# Minibinder mutations against a bacterial FeoA-like protein

The target is a bacterial ferrous iron transporter FeoA-like domain-containing protein.

Target sequence: MMMPLTMANEGEANVIKRIGGKEEVRLFLEKLGFVVGGTVTVVSTNDGNMIVNVKDSRVAIGKDMANKIMV

Starting binder sequence: SLSAEEELTKLYKEVAAEPNKYPELKKEAVRFVKEAAKDEEDRRKLKELVKLFKKLAPFYSGRVRENLQELLDELQEILD

Predicted starting complex, target first:
């Protein structure tokens, strides 16, 4: 069963199963380090943005973008 | 060593993740792009990257979005 990253618990590592959205959004997320099979951990959420750990880097994304990342 | 695109992507990510450090990170990014743009190939590649980032900055919210949009407008001016 998949859930959007916005529903994941903070501190819990998840494996990315699918990245949705328009091609441009998917390519942008890939440039930031989000790939299917990769691991992502939610660090915090604030003001409509999420901070996550991906590929040992802290990355900020908007919640609309995070909703396209299925774990 | 990082390519010009990789370095700008790193700075962009830092700006997005660290809104409280924006004044310092902006100065760093502007300084980097001014120097990197002296190489014609790098200048062209950075132009394309900034165009992409500008299309996607509105997907952020609040202070982060405002910071990114301001930064990218300024970088575009340097690269144009």
């Amino acid at each position: 069963m998949m859930m959007p990253l916005t529903m994941a618990n903070e501190g819990e590592a998840n494996v990315i199963k699918r990245i949705g959205g328009k091609e441009e959004v998917r390519l942008f997320l890939e440039k930031l380090g989000f790939v299917v099979g990769g691991t992502v951990t939610v660090v915090s959420t604030n003001d409509g943005n999420m901070i996550v750990n991906v590929k040992d880097s802290r990355v900020a994304i908007g919640k609309d973008m995070a909703n396209k990342i299925m774990v | 060593s990082l390519s010009a695109e990789e370095e700008l992507t790193k700075l962009y990510k830092e700006v997005a993740a660290e809104p409280n450090k924006y004044p310092e990170l902006k100065k760093e990014a502007v300084r980097f792009v001014k120097e990197a743009a002296k190489d014609e190939e790098d200048r062209r590649k950075l132009k394309e990257l900034v165009k992409l980032f500008k299309k996607l900055a509105p997907f952020y919210s609040g202070r982060v979005r405002e910071n990114l949009q301001e930064l990218l407008d300024e970088l575009q001016e340097i690269l144009d």

All structures and binding outcomes here are computer predictions, not measurements.

## T9Y/K55R

With T9Y/K55R, predicted binding is stronger than for the starting binder, so this design becomes the reference. On binder helix 1, T9 only grazes target K31, whereas tyrosine rests against target F28 and K31. On helix 3, arginine keeps lysine's salt bridge to target E24. The added aromatic packing may help, but neither mutation is tested alone.

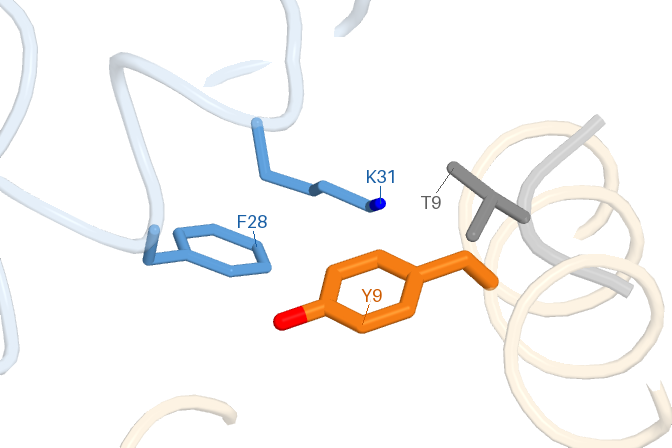
T9Y beside target F28 and K31, with the old side chain gray, the new one orange and target residues blue. Each close-up shows one of several predicted models, with close polar atoms joined by dashes; the description keeps to bonds found in a majority of the models.

## L2M/R55F

L2M/R55F ranks far lower than the reference. Binder L2, in a loop, has no stable target contact, while R55 pairs with target E24, a salt bridge phenylalanine cannot make. The variant has no reliable binding pose, so the cause is uncertain.

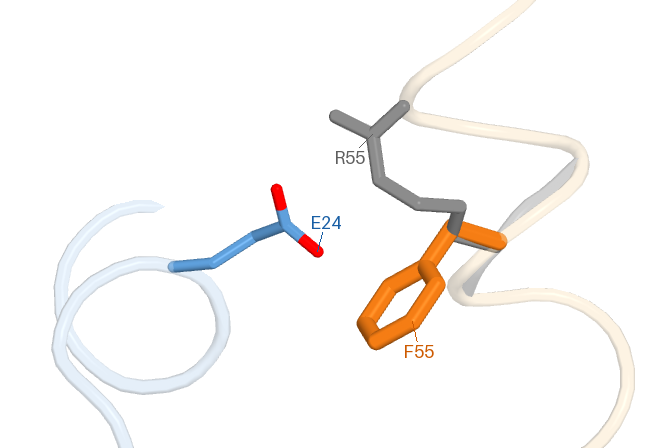
R55F overlaid on the reference pose, near target E24.

## Y60L/S61Y

Predicted binding is much weaker with Y60L/S61Y. In the reference, binder loop residue Y60 hydrogen-bonds to the backbone of target A60 and lies against target A60, I61 and M65. Its neighbor S61 touches target G48 and makes a backbone hydrogen bond to target N49. Leucine lacks the ring and hydroxyl, and tyrosine may crowd the serine site, but the variant cannot be placed confidently.

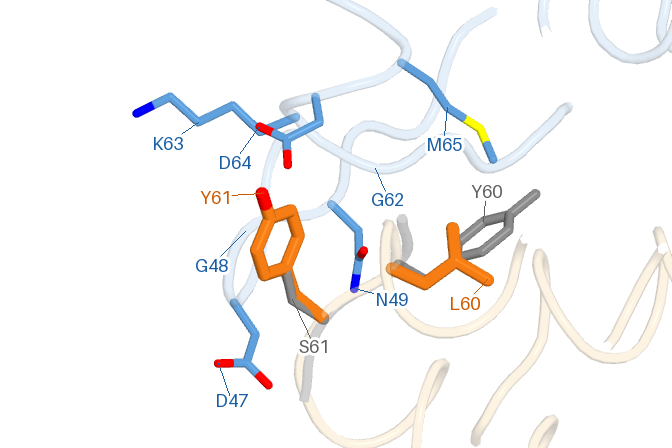
Y60L/S61Y overlaid on the reference pose, near target D47–N49 and G62–M65.

## Y60M/S61L

Y60M/S61L is also expected to hurt badly, and again no dependable pose emerges. Methionine cannot replace the tyrosine hydroxyl, and leucine adds hydrophobic bulk beside the target's polar loop. Either could be responsible.

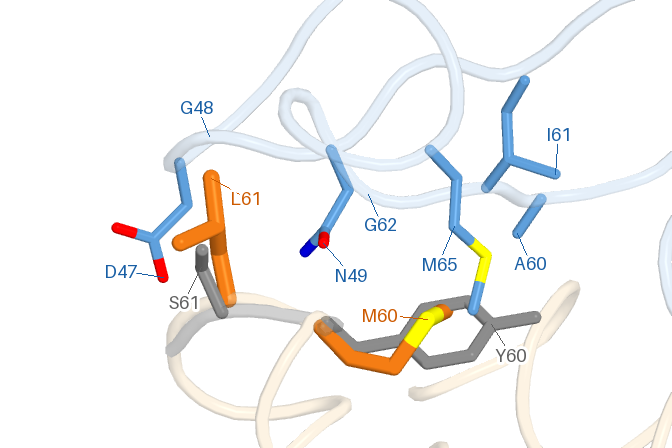
Y60M/S61L overlaid on the reference pose, near target G48, N49, A60 and I61.

## Y9T/L56G

Y9T/L56G ranks higher and becomes the reference, leaving K55R/L56G as the differences from the start. The restored T9 contacts target K31 but not F28. On helix 3, L56 lay against target F28, whereas glycine only brushes target F28 and M65.

Meanwhile, binder Y12 gains target L32, and binder K13 reaches target V59 and hydrogen-bonds to the backbone of target L32. Glycine usually destabilizes helices, but removing bulk here may let helix 1 settle closer.

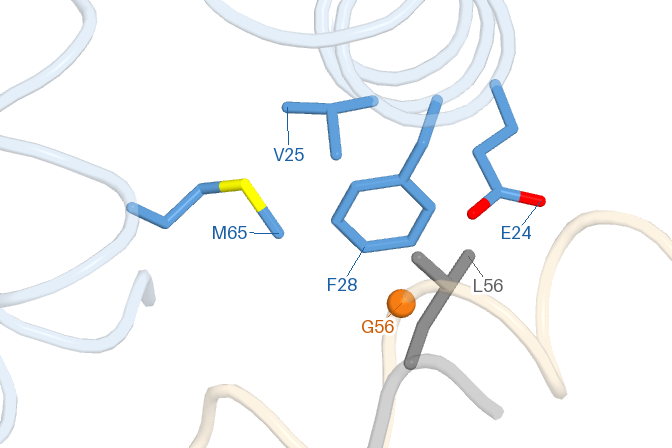
L56G with target E24, V25, F28 and M65.

## T9W/F59I

T9W/F59I leaves predicted binding about unchanged and is not kept. Tryptophan extends position 9's reach from target K31 to F28 and L32. On helix 3, I59 keeps target M65, trades target V25 for F28 and L29, and adds a backbone hydrogen bond with target G62. Binder Y12 and K13 lose their recent gains, perhaps offsetting this.

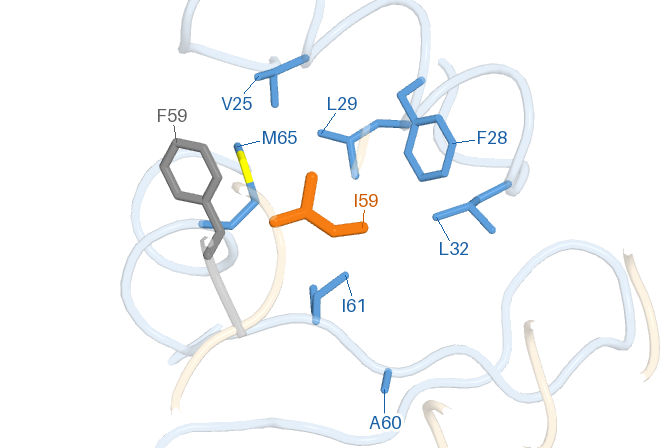
F59I among target residues including V25, F28, L29 and M65.

## G56N/S61T

G56N/S61T ranks about level, so the reference stays. Asparagine sits more fully against target F28 and M65 than glycine does. Threonine keeps the backbone bond to target N49 and adds hydrogen bonds to that residue and the target D47 backbone. Losses elsewhere, including binder K13's hydrogen bond, may cancel these additions.

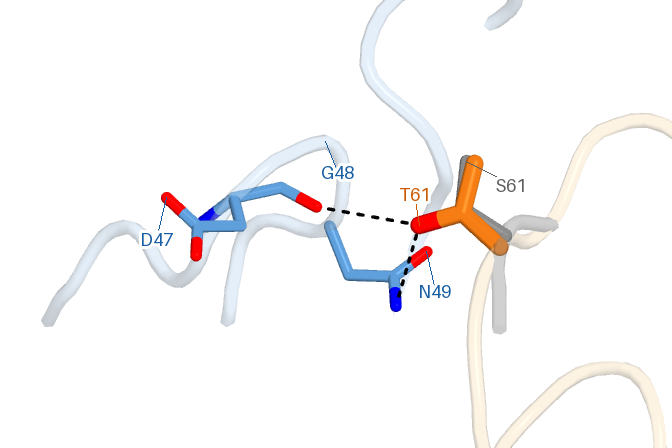
S61T beside target D47, G48 and N49.

## Y12L/Y60E

Y12L/Y60E sharply weakens predicted binding. Both binder tyrosines contact target F28 in the reference. Leucine shortens one, and glutamate puts a charge where the other met target A60 and I61. Burying that charge is probably costly, though there is no trustworthy pose to check.

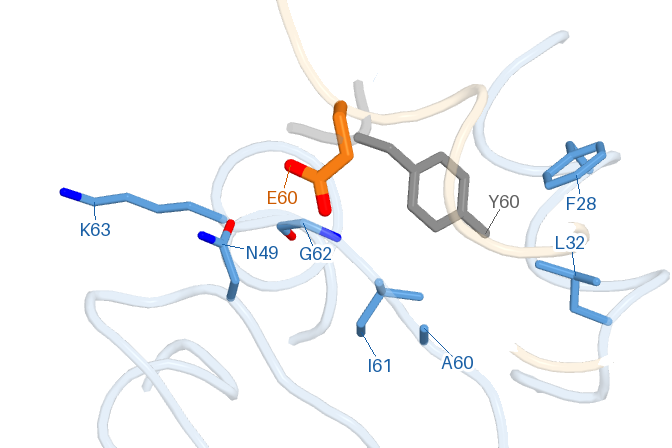
Y60E with target residues including F28, A60 and I61.

## Y12F/N20E

Y12F/N20E makes little difference to the ranking and is not carried forward. F12 does not hold tyrosine's contacts with target F28 and L32, and binder loop position 20 has no lasting contact either way. Possibly in compensation, binder E5 forms a salt bridge with target K31 and binder F53 reaches target L32.

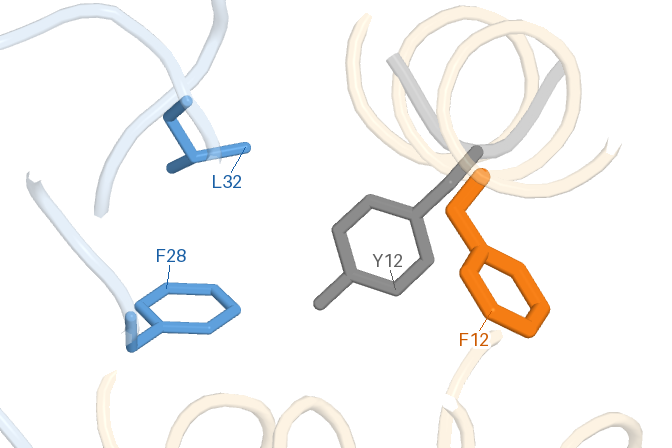
Y12F beside target F28 and L32.

## Y12M/L52W

The ranking drops steeply with Y12M/L52W. On helix 3, L52 fits against target L27, F28 and K31. Tryptophan loses F28, and binder R55 loses its salt bridge. M12 also disengages from the target, but F12 did so without penalty, so that lost contact alone seems an insufficient explanation.

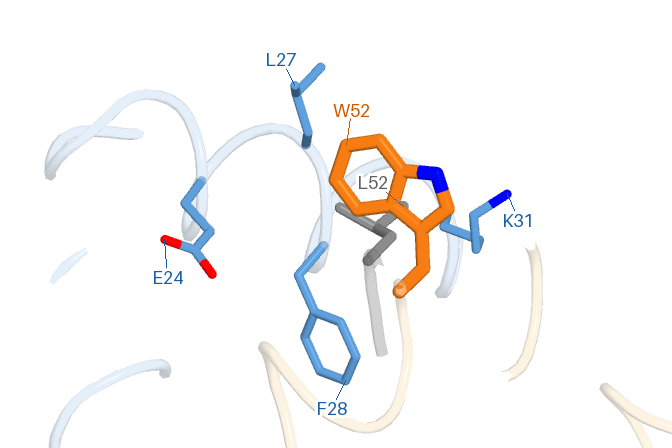
L52W with target E24, L27, F28 and K31.

## Y12R/L52Y

Y12R/L52Y is predicted to bind far more weakly. R12 only skims target L32, Y52 loses target L27, and binder K13 lets go of target L32 and V59. A charge beside this hydrophobic patch and a rigid ring in place of leucine may both fit poorly.

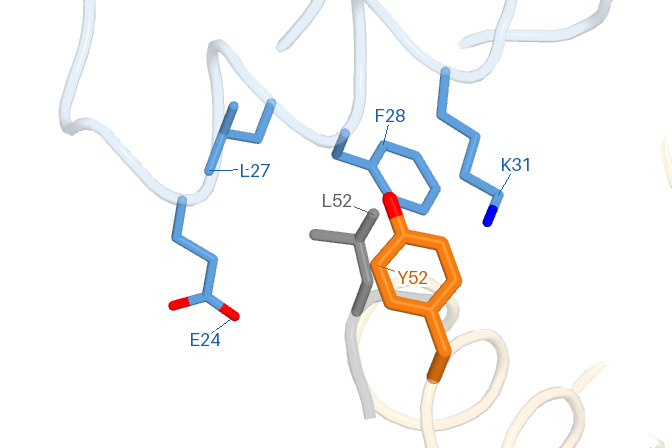
L52Y with target E24, L27, F28 and K31.

## T9R/L52V

T9R/L52V falls far below the reference. Arginine replaces threonine's packing against target K31 with a hydrogen bond to its backbone. The shorter V52 keeps target L27 and F28 but loses K31, as does binder F53. This suggests that covering the lysine's hydrocarbon stem matters.

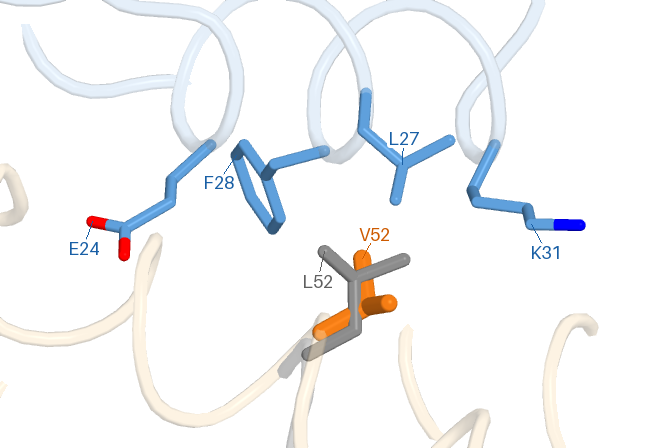
L52V with target E24, L27, F28 and K31.

## L52M/Y60L

L52M/Y60L is expected to hurt considerably. M52 loses target L27, while L60 retains target A60 and I61 but gives up target F28 and the hydrogen bond to the A60 backbone. Hydrophobicity alone is apparently not enough at one or both sites.

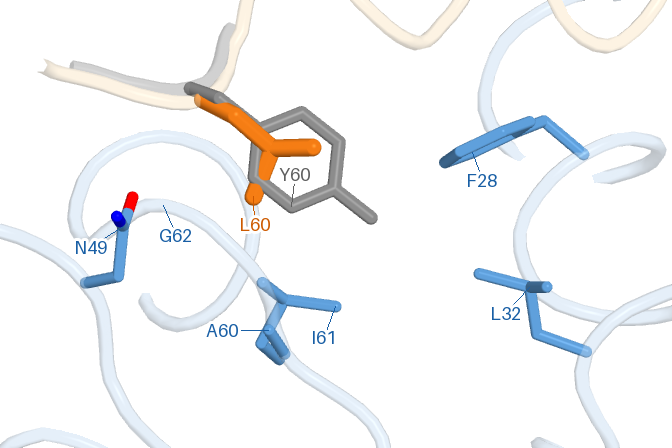
Y60L with target residues including F28, A60 and I61.

## Y12W/F53A

Predicted binding is far weaker for Y12W/F53A. W12 keeps target F28 but loses L32. On helix 3, F53 covered target F28 and K31, whereas alanine hardly reaches F28. Removing that ring probably leaves a gap, although tryptophan may share the blame.

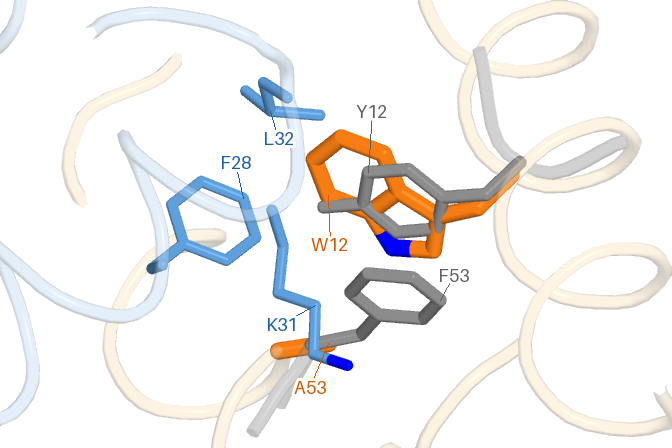
Y12W/F53A beside target F28, K31 and L32.

## T9W/A17L

T9W/A17L ranks lower. W9 again covers target F28, K31 and L32, with the same losses at binder Y12 and K13 as in T9W/F59I. On helix 1, L17 presses against target strand residues I51 and R58, which alanine only grazed. Since T9W/F59I was neutral, either L17 is unfavorable or I59 was offsetting a cost of W9.

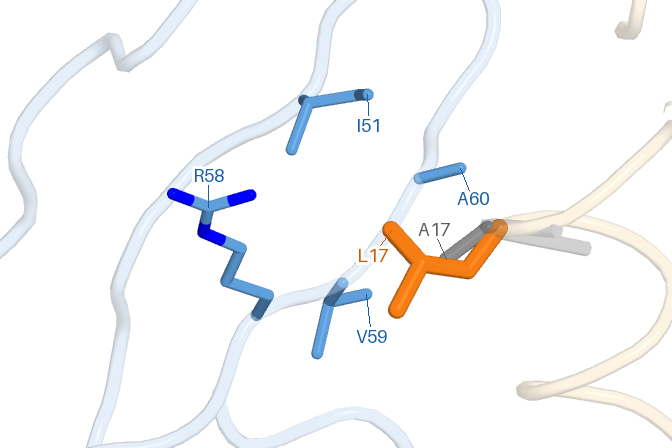
A17L facing target I51, R58, V59 and A60.

## Y12R/K13E

Y12R/K13E greatly weakens predicted binding. Both new side chains make only glancing contact, so the packing against target F28, L32 and V59 fades. Glutamate also cannot donate lysine's hydrogen bond to the target L32 backbone, which may further loosen helix 1.

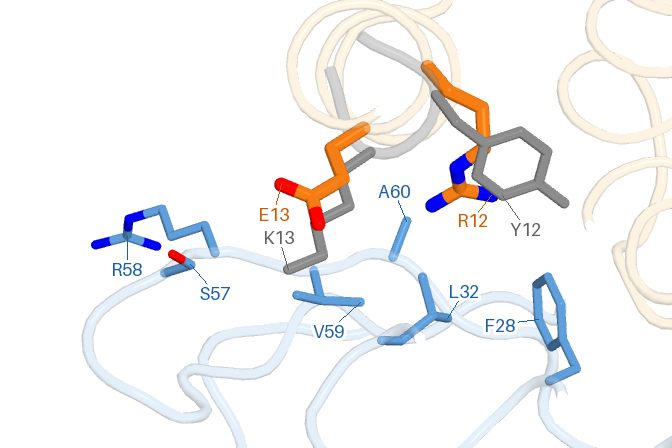
Y12R/K13E with target F28, L32 and S57–A60.

## A16H/G56Y

A16H/G56Y ranks much lower. Both original residues touch the target only lightly. On helix 1, H16 now meets target L32 and A60, while Y56 meets target E24, V25, F28 and M65, and each hydrogen-bonds to the target backbone. However, binder Y12, F53 and F59 lose target F28, K31 and V25, respectively. The added bulk may displace better packing.

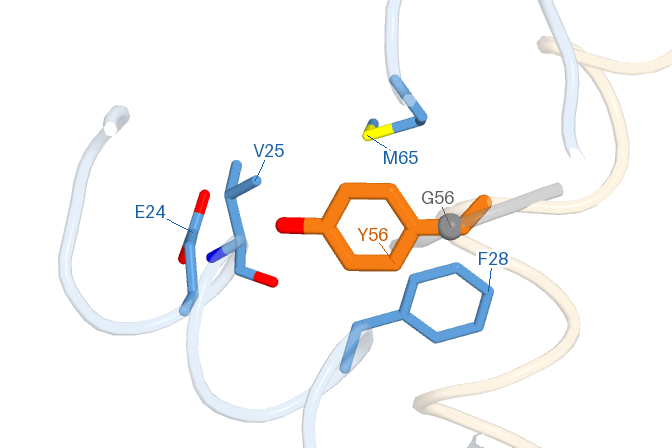
G56Y with target E24, V25, F28 and M65.

## L2M/R55F with T9 and G56

On this background, L2M/R55F gives stronger predicted binding and becomes the reference. M2, like leucine, has no stable target contact. F55 gives up the salt bridge but lies across target E24, V25 and M65, taking over V25 from binder F59. That makes it the likelier contributor, though it is not isolated.

The same pair ranked far lower alongside Y9 and L56. One plausible reading is that G56 leaves room for the neighboring ring.

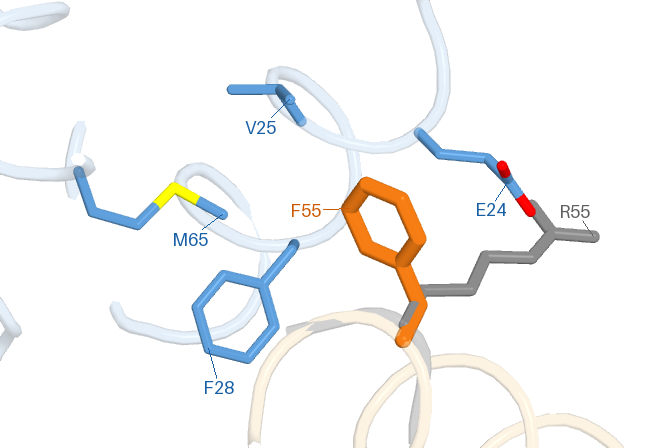
R55F with target E24, V25, F28 and M65.

## L52F/S61H

L52F/S61H is expected to hurt substantially. H61 preserves serine's contacts with target G48 and N49, and F52 adds target K31 to L27 and F28. But binder L49 loses target K31, and binder F53 loses target F28 and K31, suggesting that the new phenylalanine crowds its neighbors.

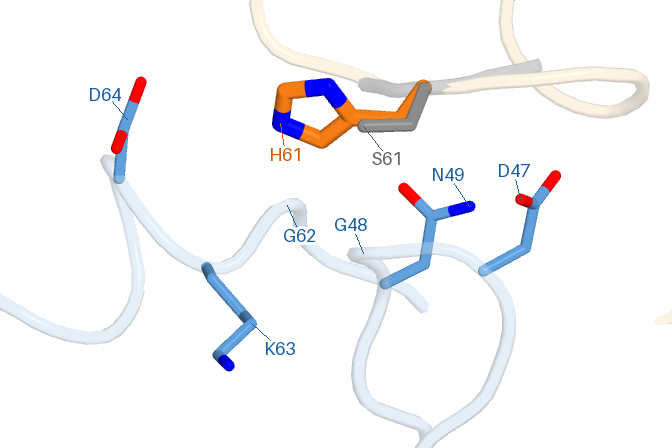
S61H near target D47–N49 and G62–D64.

## What the predictions favor

The best design carries L2M/K55F/L56G relative to the start, ranks far higher than it, and has a confidently predicted interface.

Final binder sequence: SMSAEEELTKLYKEVAAEPNKYPELKKEAVRFVKEAAKDEEDRRKLKELVKLFKFGAPFYSGRVRENLQELLDELQEILD

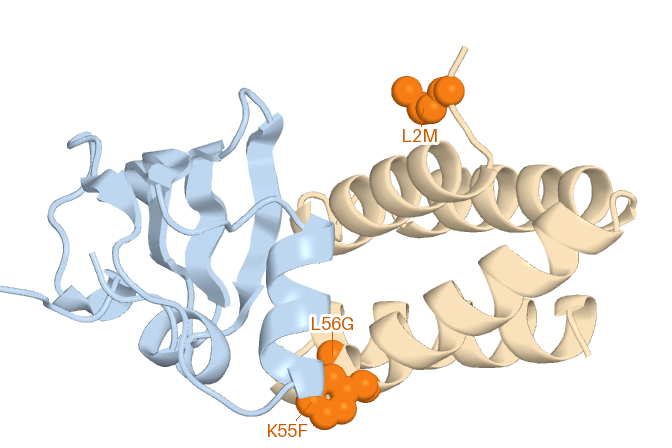
The final complex, with the target pale blue, the binder pale orange and side chains that differ from the start as orange spheres.

The predictions favor closely fitted hydrophobic cover over target L27, F28, K31 and L32, supplied by binder T9, Y12, L49, L52 and F53. Leucine is preferred at 52, where every design with a replacement ranks far lower. Phenylalanine suits 53, and tyrosine or phenylalanine suits 12.

Around that patch, they favor binder K13 and Y60, whose side chains hydrogen-bond to the target backbone, and a small serine or threonine at 61. Position 56 does best with glycine, and asparagine is tolerated alongside R55. With T9 and G56 present, phenylalanine at 55 is favored against target V25 and M65.

The predictions disfavor arginine at 12, glutamate at 13 or 60, large rings at 52 or 56, and bulky residues at 61. Because the mutations come in pairs, these preferences are inferences. Added contacts often bring no predicted gain when they come at the expense of existing ones.